Biochemist: What are the two sequences?

Structural biologist: The target is a DUF7674 domain-containing protein from Sediminibacterium ginsengisoli, possibly just one domain of it: MRFNHLSIDEVFKLLTQFNSDLNKFFAQYLQQEYSDLEKERLYYLDIAEIGRFIISNIETKTHIFTNFFVQVELILSNCDTDIENLVVVGLFESLQNSSSGKVDYHTYFDKWLLPVSKDKWNRLIDQWEGQKLTRD

The starting design is a 74-residue minibinder: MEEEKKRIAEKIVERFLRQLELSLRSNKPANKEIIERYLEKFKEYLEEFVENDEEKELWEEKYEEFKERAEELL

Folding the sequences together gives this model.
């Protein structure tokens, strides 16, 4: 009831505005990427850049991860299928791909992933690696 | 080459394809423009990710794979 439908703009605001460095990074990305007024927004590419920023902070700024994953949980708890796909296919896959070789994404993010997010995160892993257990 | 990097490359191709398909489904611009934008982004990703000649060969192979599969969506 509190959110009938999150807009895509609201999703990006929730993901970026809680932290000034992330907000500045993303604003600069958008300015660079969409300075041509004829370009359409490609939200899956845009959200992947947020994922790359998060991974760049694994070594030095993990304190922002608590607030970031709180926003992700809020979004996933109040979204339609299109926004769920944006977060799971766009953001979570980007995080898993970019974290490979740096941390073990099977467990590293467990301390920040909240219940809805953790369920979708693990189902994504199962889709790529272990979903074969439910072949019937 | 590390088997982990091969798995990462496979996941990245499939991620880009899924993202492209979802973008085309909700699409306002012409499909060709969207596909070209994804090809450019994949190429940028390749340039940032590749650290040696062996990895370059792997990623060039994956770029051609992504390009062929993406163009089938026209």

Biochemist: Where do they meet?

Structural biologist: The binder's first helix lies along target Tyr44, Val89, Glu93, Asn97 and Trp128, reaching Ser100, Tyr105 and Glu129. Its second covers target Leu42 and Leu45, with charged Glu33, Lys39 and Arg52 nearby. All structures and binding effects here are computed, not measured. Each variant is compared with the baseline, the best design so far.

Biochemist: What does F49R do?

Structural biologist: It ranks higher and becomes the baseline. Neither phenylalanine nor arginine at this second-helix position contacts the target steadily. Elsewhere, binder Arg25 gains a salt bridge to target Glu40, so the benefit may be indirect.

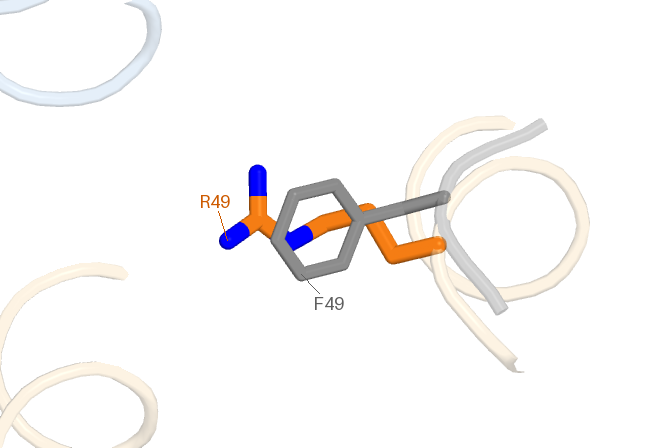
F49R, with no target residue close enough to draw; close-ups show old side chains in gray, new ones in orange and target residues in blue. Throughout, dashed lines are the polar contacts of just the one model drawn; the discussion ignores those that don't recur across predictions.

Biochemist: And R18K/L22Q/Y38R?

Structural biologist: It ranks far lower, with no reliable binding pose. In the baseline, binder Arg18 pairs with target Glu93 and hydrogen-bonds to Gln127, while binder Leu22 rests on target Tyr44 and Val89, and binder Tyr38 on target Leu45. Making two packing residues more polar could be costly, but no swap is tested alone.

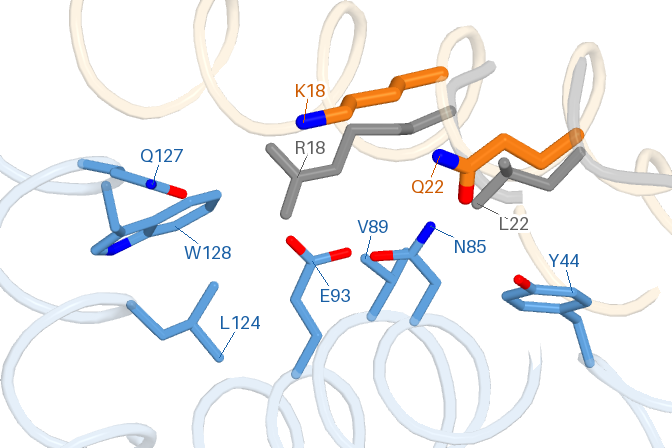
R18K and L22Q near target Tyr44, Val89, Glu93, Gln127 and Trp128.

Biochemist: How about S23T/K28I/A30S/K41R?

Structural biologist: The predicted effect is neutral, so the baseline stays. Binder Arg41 keeps lysine's contacts with target Glu33 and Leu45, adding a salt bridge to Glu49 and a hydrogen bond to Tyr29. Binder Ile28 settles against target Glu40, but binder Arg25 loses its salt bridge there. The other two positions hardly engage, and gains and losses may cancel.

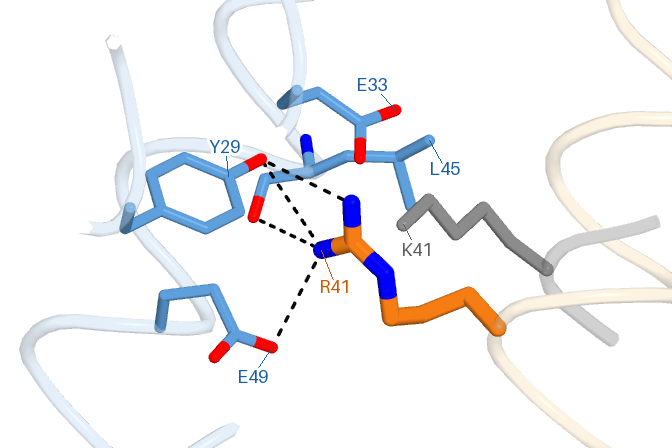
K41R beside target Tyr29, Glu33, Leu45 and Glu49.

Biochemist: What happens with R37I?

Structural biologist: That swap is computed to be unfavorable. Binder Arg37, in the second helix, forms a salt bridge with target Glu33 and hydrogen bonds to Tyr34 and the Glu40 backbone, while lying against Lys39 and Leu42. Isoleucine keeps only the Leu42 contact. The polar network seems to outweigh any repulsion from target Lys39.

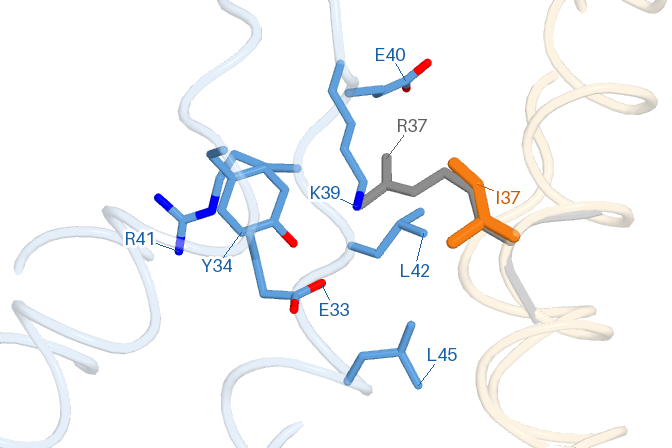
R37I among target Glu33, Tyr34, Lys39, Glu40 and Leu42.

Biochemist: And K11Q/A30K/R37W?

Structural biologist: This variant ranks lower. Binder Trp37 covers target Lys39 and Leu42 but makes none of arginine's polar bonds, a plausible cause, though not an isolated one. Binder Gln11 leans on target Trp128, which lysine only grazes in this baseline, and binder Lys30 stays at the margin.

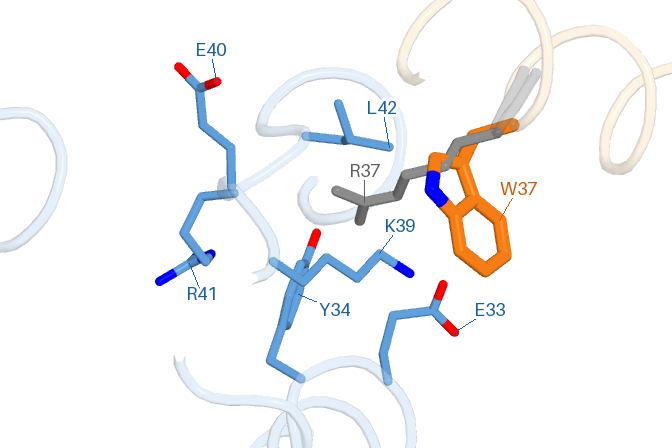
R37W near target Glu33, Tyr34, Lys39 and Leu42.

Biochemist: What about E14P/R25Y/K41A?

Structural biologist: The predicted effect is positive, and all three swaps enter the baseline. Binder Pro14 packs against target Trp128 as glutamate did. Binder Tyr25 and Ala41 give up salt bridges to target Glu40 and Glu33, respectively, though Ala41 still touches target Leu45. Meanwhile binder Lys11 gains a hydrogen bond to target Tyr105 and contact with Trp128. Proline often distorts helices, so a shift in the first helix might contribute, but the credit cannot be assigned.

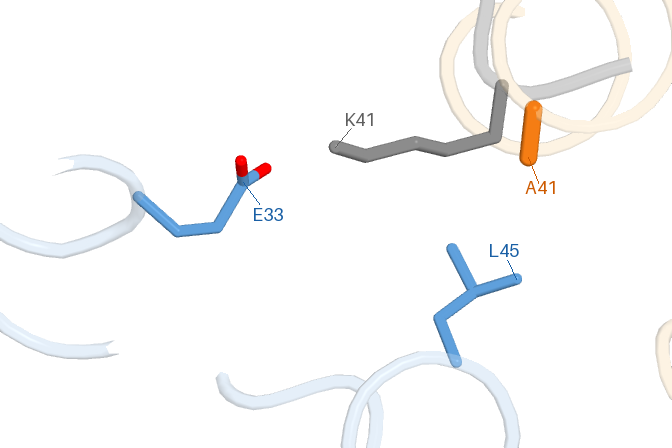
K41A beside target Glu33 and Leu45.

Biochemist: How does E4D/F16I/R18K/R49K fare?

Structural biologist: It is computed to be highly unfavorable, and the binder has no trustworthy placement. In this baseline, binder Arg49 hydrogen-bonds to the backbone of target Asn97 and Ser98, which lysine may not reproduce. Binder Glu4 lies against target Tyr105, while binder Phe16 and Arg18 only brush the target. Even conservative swaps can add up badly.

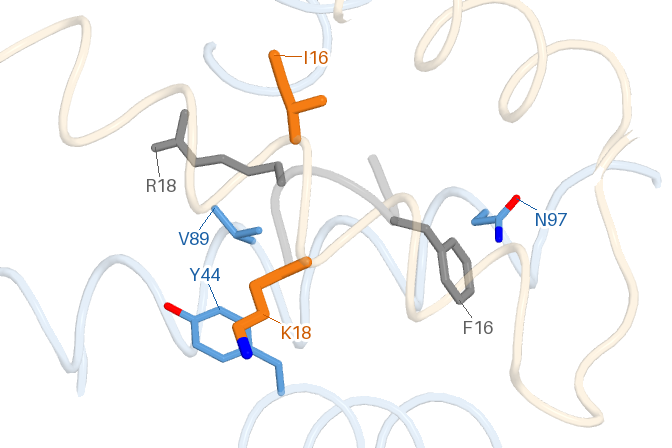
R18K and F16I near target Tyr44, Val89 and Asn97.

Biochemist: And A41R by itself?

Structural biologist: It ranks about level, so alanine stays. Binder Arg41 adds salt bridges to target Glu33 and Glu49, plus hydrogen bonds to Tyr29 and the Leu45 backbone. Perhaps stripping water from the charges and immobilizing a long side chain cost as much as those bonds return.

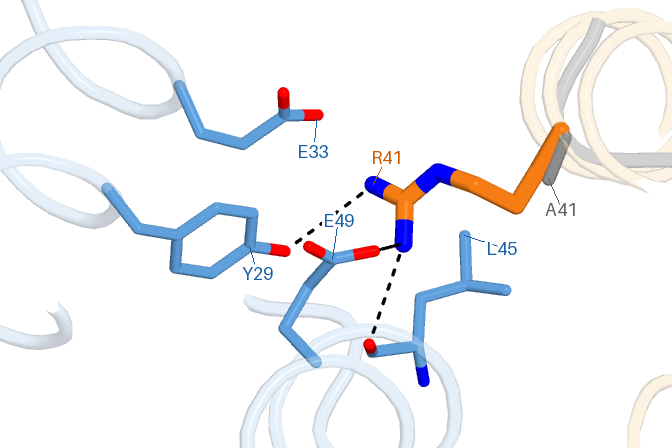
A41R among target Tyr29, Glu33, Leu45 and Glu49.

Biochemist: What does E4N/I12L/S23K/N31L give?

Structural biologist: A far lower rank, and no dependable pose. Asparagine at binder position 4 should ease repulsion from target Asp104, but may lose glutamate's contact with Tyr105. Binder Ile12 sits on target Asn97, where leucine's different branching could matter. Binder Ser23 and Asn31 have little or no contact to lose. The cause stays unresolved.

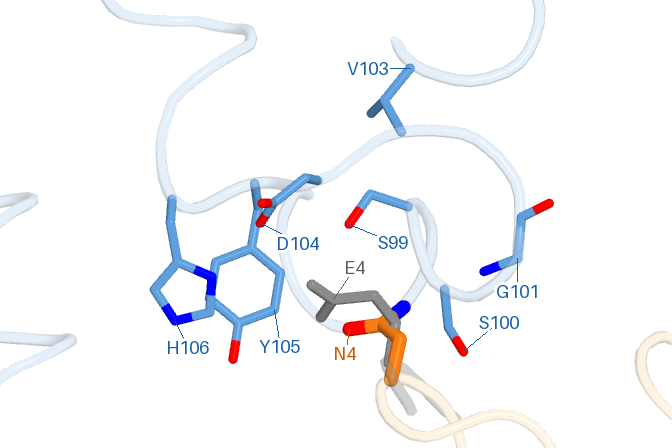
E4N, laid onto the earlier design's pose, near target Ser100, Asp104 and Tyr105.

Biochemist: And E33H/Y45F/E48K?

Structural biologist: Together they are predicted to destabilize the complex. Reversing the charge at binder position 48 removes a salt bridge to target Arg52. Binder Phe45 still rests on target Asn97 but lacks the hydroxyl that bonded to its backbone. Binder position 33 remains peripheral, while binder Arg15 loses its salt bridge to target Glu93 and binder Arg37 loses hydrogen bonds. Any of these losses could contribute.

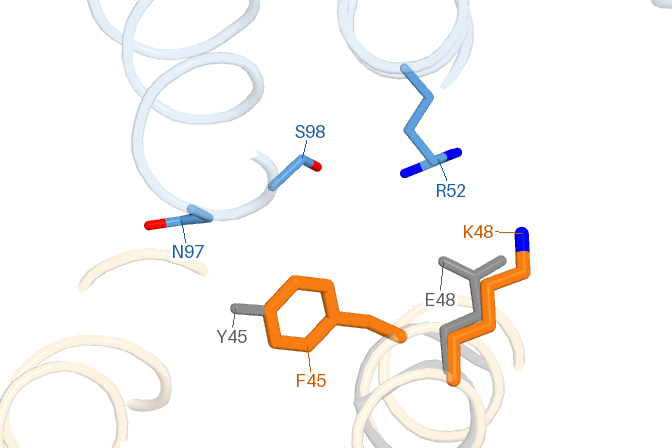
Y45F and E48K near target Arg52, Asn97 and Ser98.

Biochemist: What about P14E/E21L/N27Q?

Structural biologist: The predicted effect is strongly negative, which the contacts do little to explain. Binder Glu14 still meets target Trp128, and binder position 21 has no steady partner either way. In the binder's loop, Gln27 trades contact with target Glu40 for a hydrogen bond to the target's Arg41 backbone. Proline may matter at binder position 14, but its reversal is not isolated.

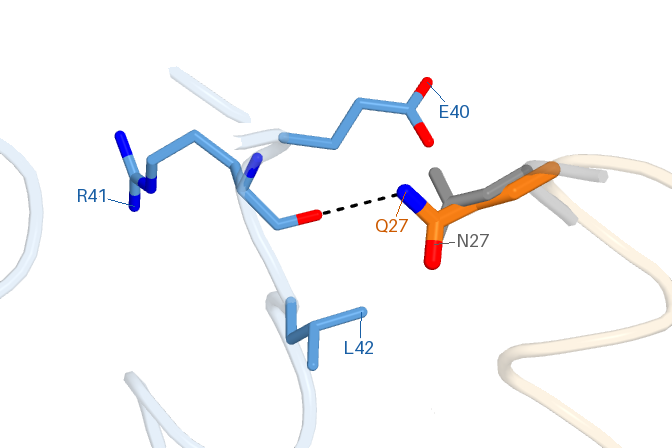
N27Q beside target Glu40, Arg41 and Leu42.

Biochemist: And E4D/L22Y/N31E/Y45W?

Structural biologist: That variant ranks lower. Binder Asp4 leaves target Tyr105 and makes a backbone hydrogen bond to Ser100. Binder Tyr22 extends leucine's packing to target Asn85, and binder Glu31 finds no partner. Binder Trp45 stays on target Asn97 without tyrosine's hydrogen bond, and binder Arg15 loses its pairing with target Glu93. Larger rings bring no evident advantage in this combination.

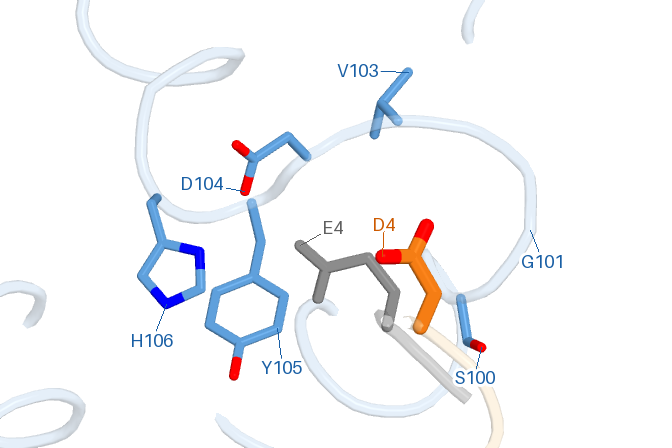
E4D near target Ser100, Asp104 and Tyr105.

Biochemist: How about S26T/N31D/L46I/R49Y?

Structural biologist: It is predicted to destabilize the complex severely, leaving the pose uncertain. Of the four binder residues replaced, only Arg49 has steady contacts, at target Asn97 and Ser98. Losing its hydrogen bonds is one suspect, though the other swaps could disturb the binder's own fold.

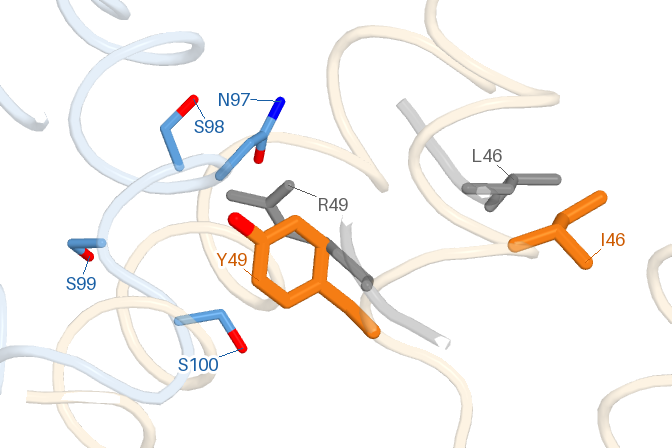
R49Y and L46I, laid onto the earlier design's pose, near target Asn97, Ser98 and Ser100.

Biochemist: And I8M/K11I/R37A/Y45F?

Structural biologist: It ranks far lower, without a credible pose. All four swaps alter interface residues. Binder Ile8 nestles against target Asn97, Ser100 and Tyr105, and binder Lys11 bonds to target Tyr105 and Glu129. The new side chains cannot supply the polar bonds of binder Lys11, Arg37 or Tyr45, so the damage is probably cumulative.

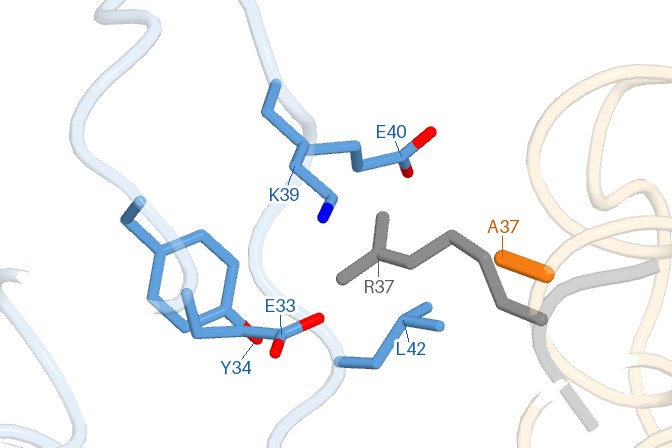
R37A, laid onto the earlier design's pose, near target Glu33, Tyr34, Lys39 and Leu42.

Biochemist: What does E10Q/Q19S/A41R/Y45F do?

Structural biologist: It is computed to be favorable, and all four swaps join the baseline. Binder Arg41 again links target Tyr29, Glu33, Leu45 and Glu49. Binder Ser19 loses glutamine's hydrogen bond to the target's Val89 backbone and most of its contact with Tyr44. Binder Phe45 keeps its packing on target Asn97 without the hydrogen bond, and binder Gln10 has no steady contact. Since A41R alone was neutral, the gain seems to need one or more of the other swaps, for reasons the contacts leave unclear.

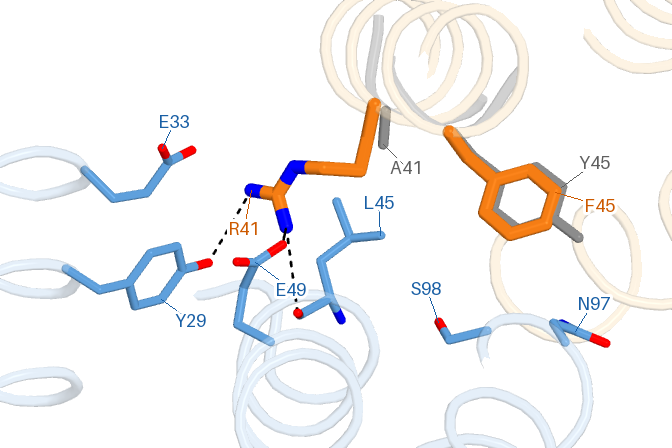
A41R and Y45F near target Tyr29, Glu33, Leu45, Glu49 and Asn97.

Biochemist: And K11R/S19L/L22F/Y25H?

Structural biologist: The predicted effect is large and negative. Binder Arg11 keeps the bonds to target Tyr105 and Glu129 but leaves Trp128. Binder Leu19 and Phe22 both press on target Tyr44, while binder His25 has no steady partner. Binder Ile8 and Ile12 both lose target Asn97, suggesting that the added bulk displaces the first helix.

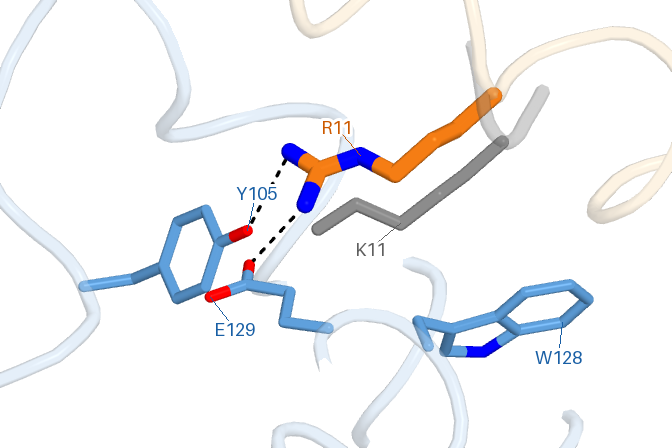
K11R beside target Tyr105, Trp128 and Glu129.

Biochemist: What about R41H?

Structural biologist: It ranks lower. Binder His41 hydrogen-bonds to target Glu33 and touches Leu45, but loses both salt bridges and the bond to Tyr29. Alanine matched arginine in an earlier baseline, so missing bonds may not be the whole story. A shorter, mostly neutral ring may simply fit this acidic patch poorly.

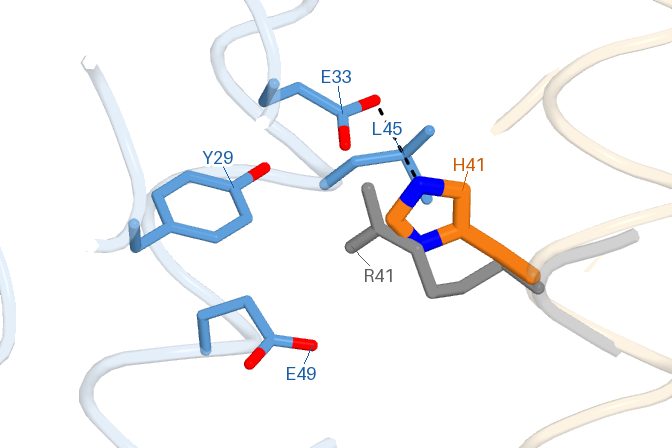
R41H among target Tyr29, Glu33, Leu45 and Glu49.

Biochemist: And I8M?

Structural biologist: This swap is predicted to destabilize the complex. Binder Ile8 packs against target Asn97 and Ser100, whereas methionine keeps only Ser100. Binder Arg18 gains a salt bridge to target Glu93, apparently without compensating. The compact, branched side chain seems to fit better than a flexible one.

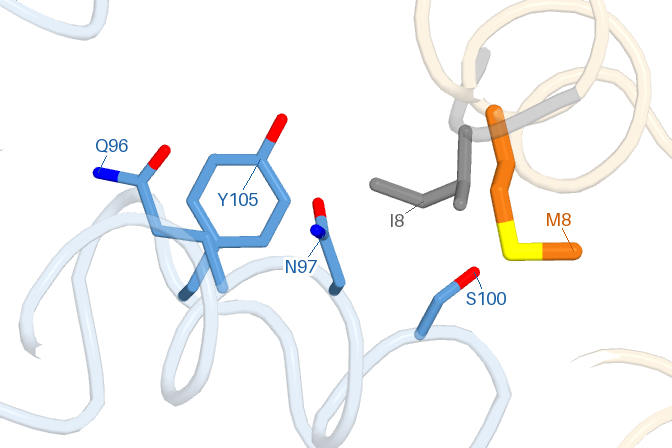
I8M near target Gln96, Asn97, Ser100 and Tyr105.

Biochemist: How does K11I/N27Q/K32E fare?

Structural biologist: It is computed to be very unfavorable. Binder Ile11 touches target Trp128 and Glu129 but forms neither of lysine's polar bonds. Binder Arg7 takes over those bonds to target Tyr105 and Glu129, while binder Ile8 loses target Asn97 and Ser100, hinting at a shifted helix. Binder Gln27 reaches target Arg41 and Leu42, and binder Glu32 has no steady contact. No single swap can be blamed.

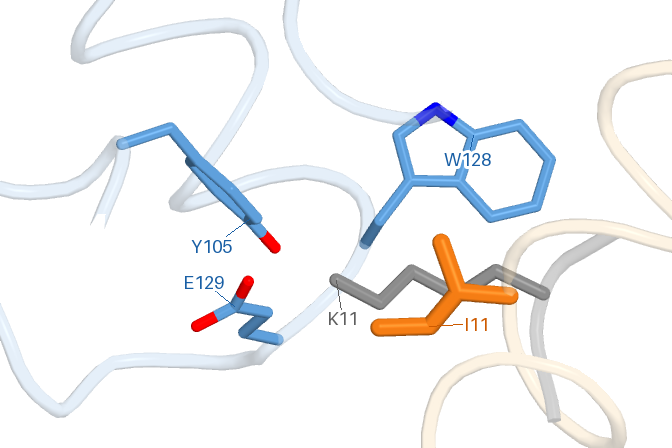
K11I beside target Tyr105, Trp128 and Glu129.

Biochemist: Which design comes out best overall?

Structural biologist: The one carrying E10Q/E14P/Q19S/R25Y/K41R/Y45F/F49R. It ranks far higher than the start, and its interface is predicted with confidence. Its sequence is: MEEEKKRIAQKIVPRFLRSLELSLYSNKPANKEIIERYLERFKEFLEERVENDEEKELWEEKYEEFKERAEELL

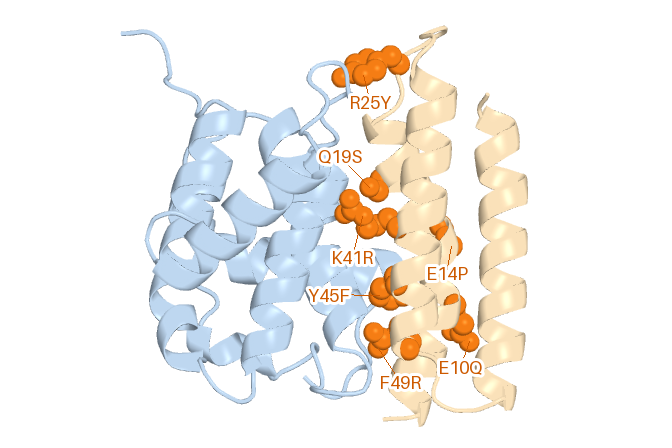
The final complex, with the target pale blue, the binder pale orange and side chains that differ from the start as orange spheres.

Biochemist: So what does this target want from a binder?

Structural biologist: The predictions favor snug packing flanked by long, positively charged side chains. Single swaps give the clearest evidence: branched isoleucine at binder position 8 against target Asn97 and Ser100, arginine at 37 for target Glu33 and Tyr34, and arginine over phenylalanine at 49, which ends up bonding to target Ser100. At binder position 41, arginine suits target Glu33 and Glu49 better than histidine, though it gave no advantage over alanine on its own.

Combined swaps more tentatively support keeping binder Lys11 at target Tyr105 and Glu129, Pro14 on target Trp128 and Glu48 opposite target Arg52. They also favor retaining the packing of binder Ile12 on target Asn97, Leu22 on target Tyr44 and Val89, and Tyr38 on target Leu42 and Leu45.

On the binder, the predictions argue against hydrophobic replacements for Arg37 and, less certainly, for Lys11, or added bulk at positions 19 and 22. Extra contacts alone do not ensure a higher rank, especially when the first helix loses its packing against target Asn97.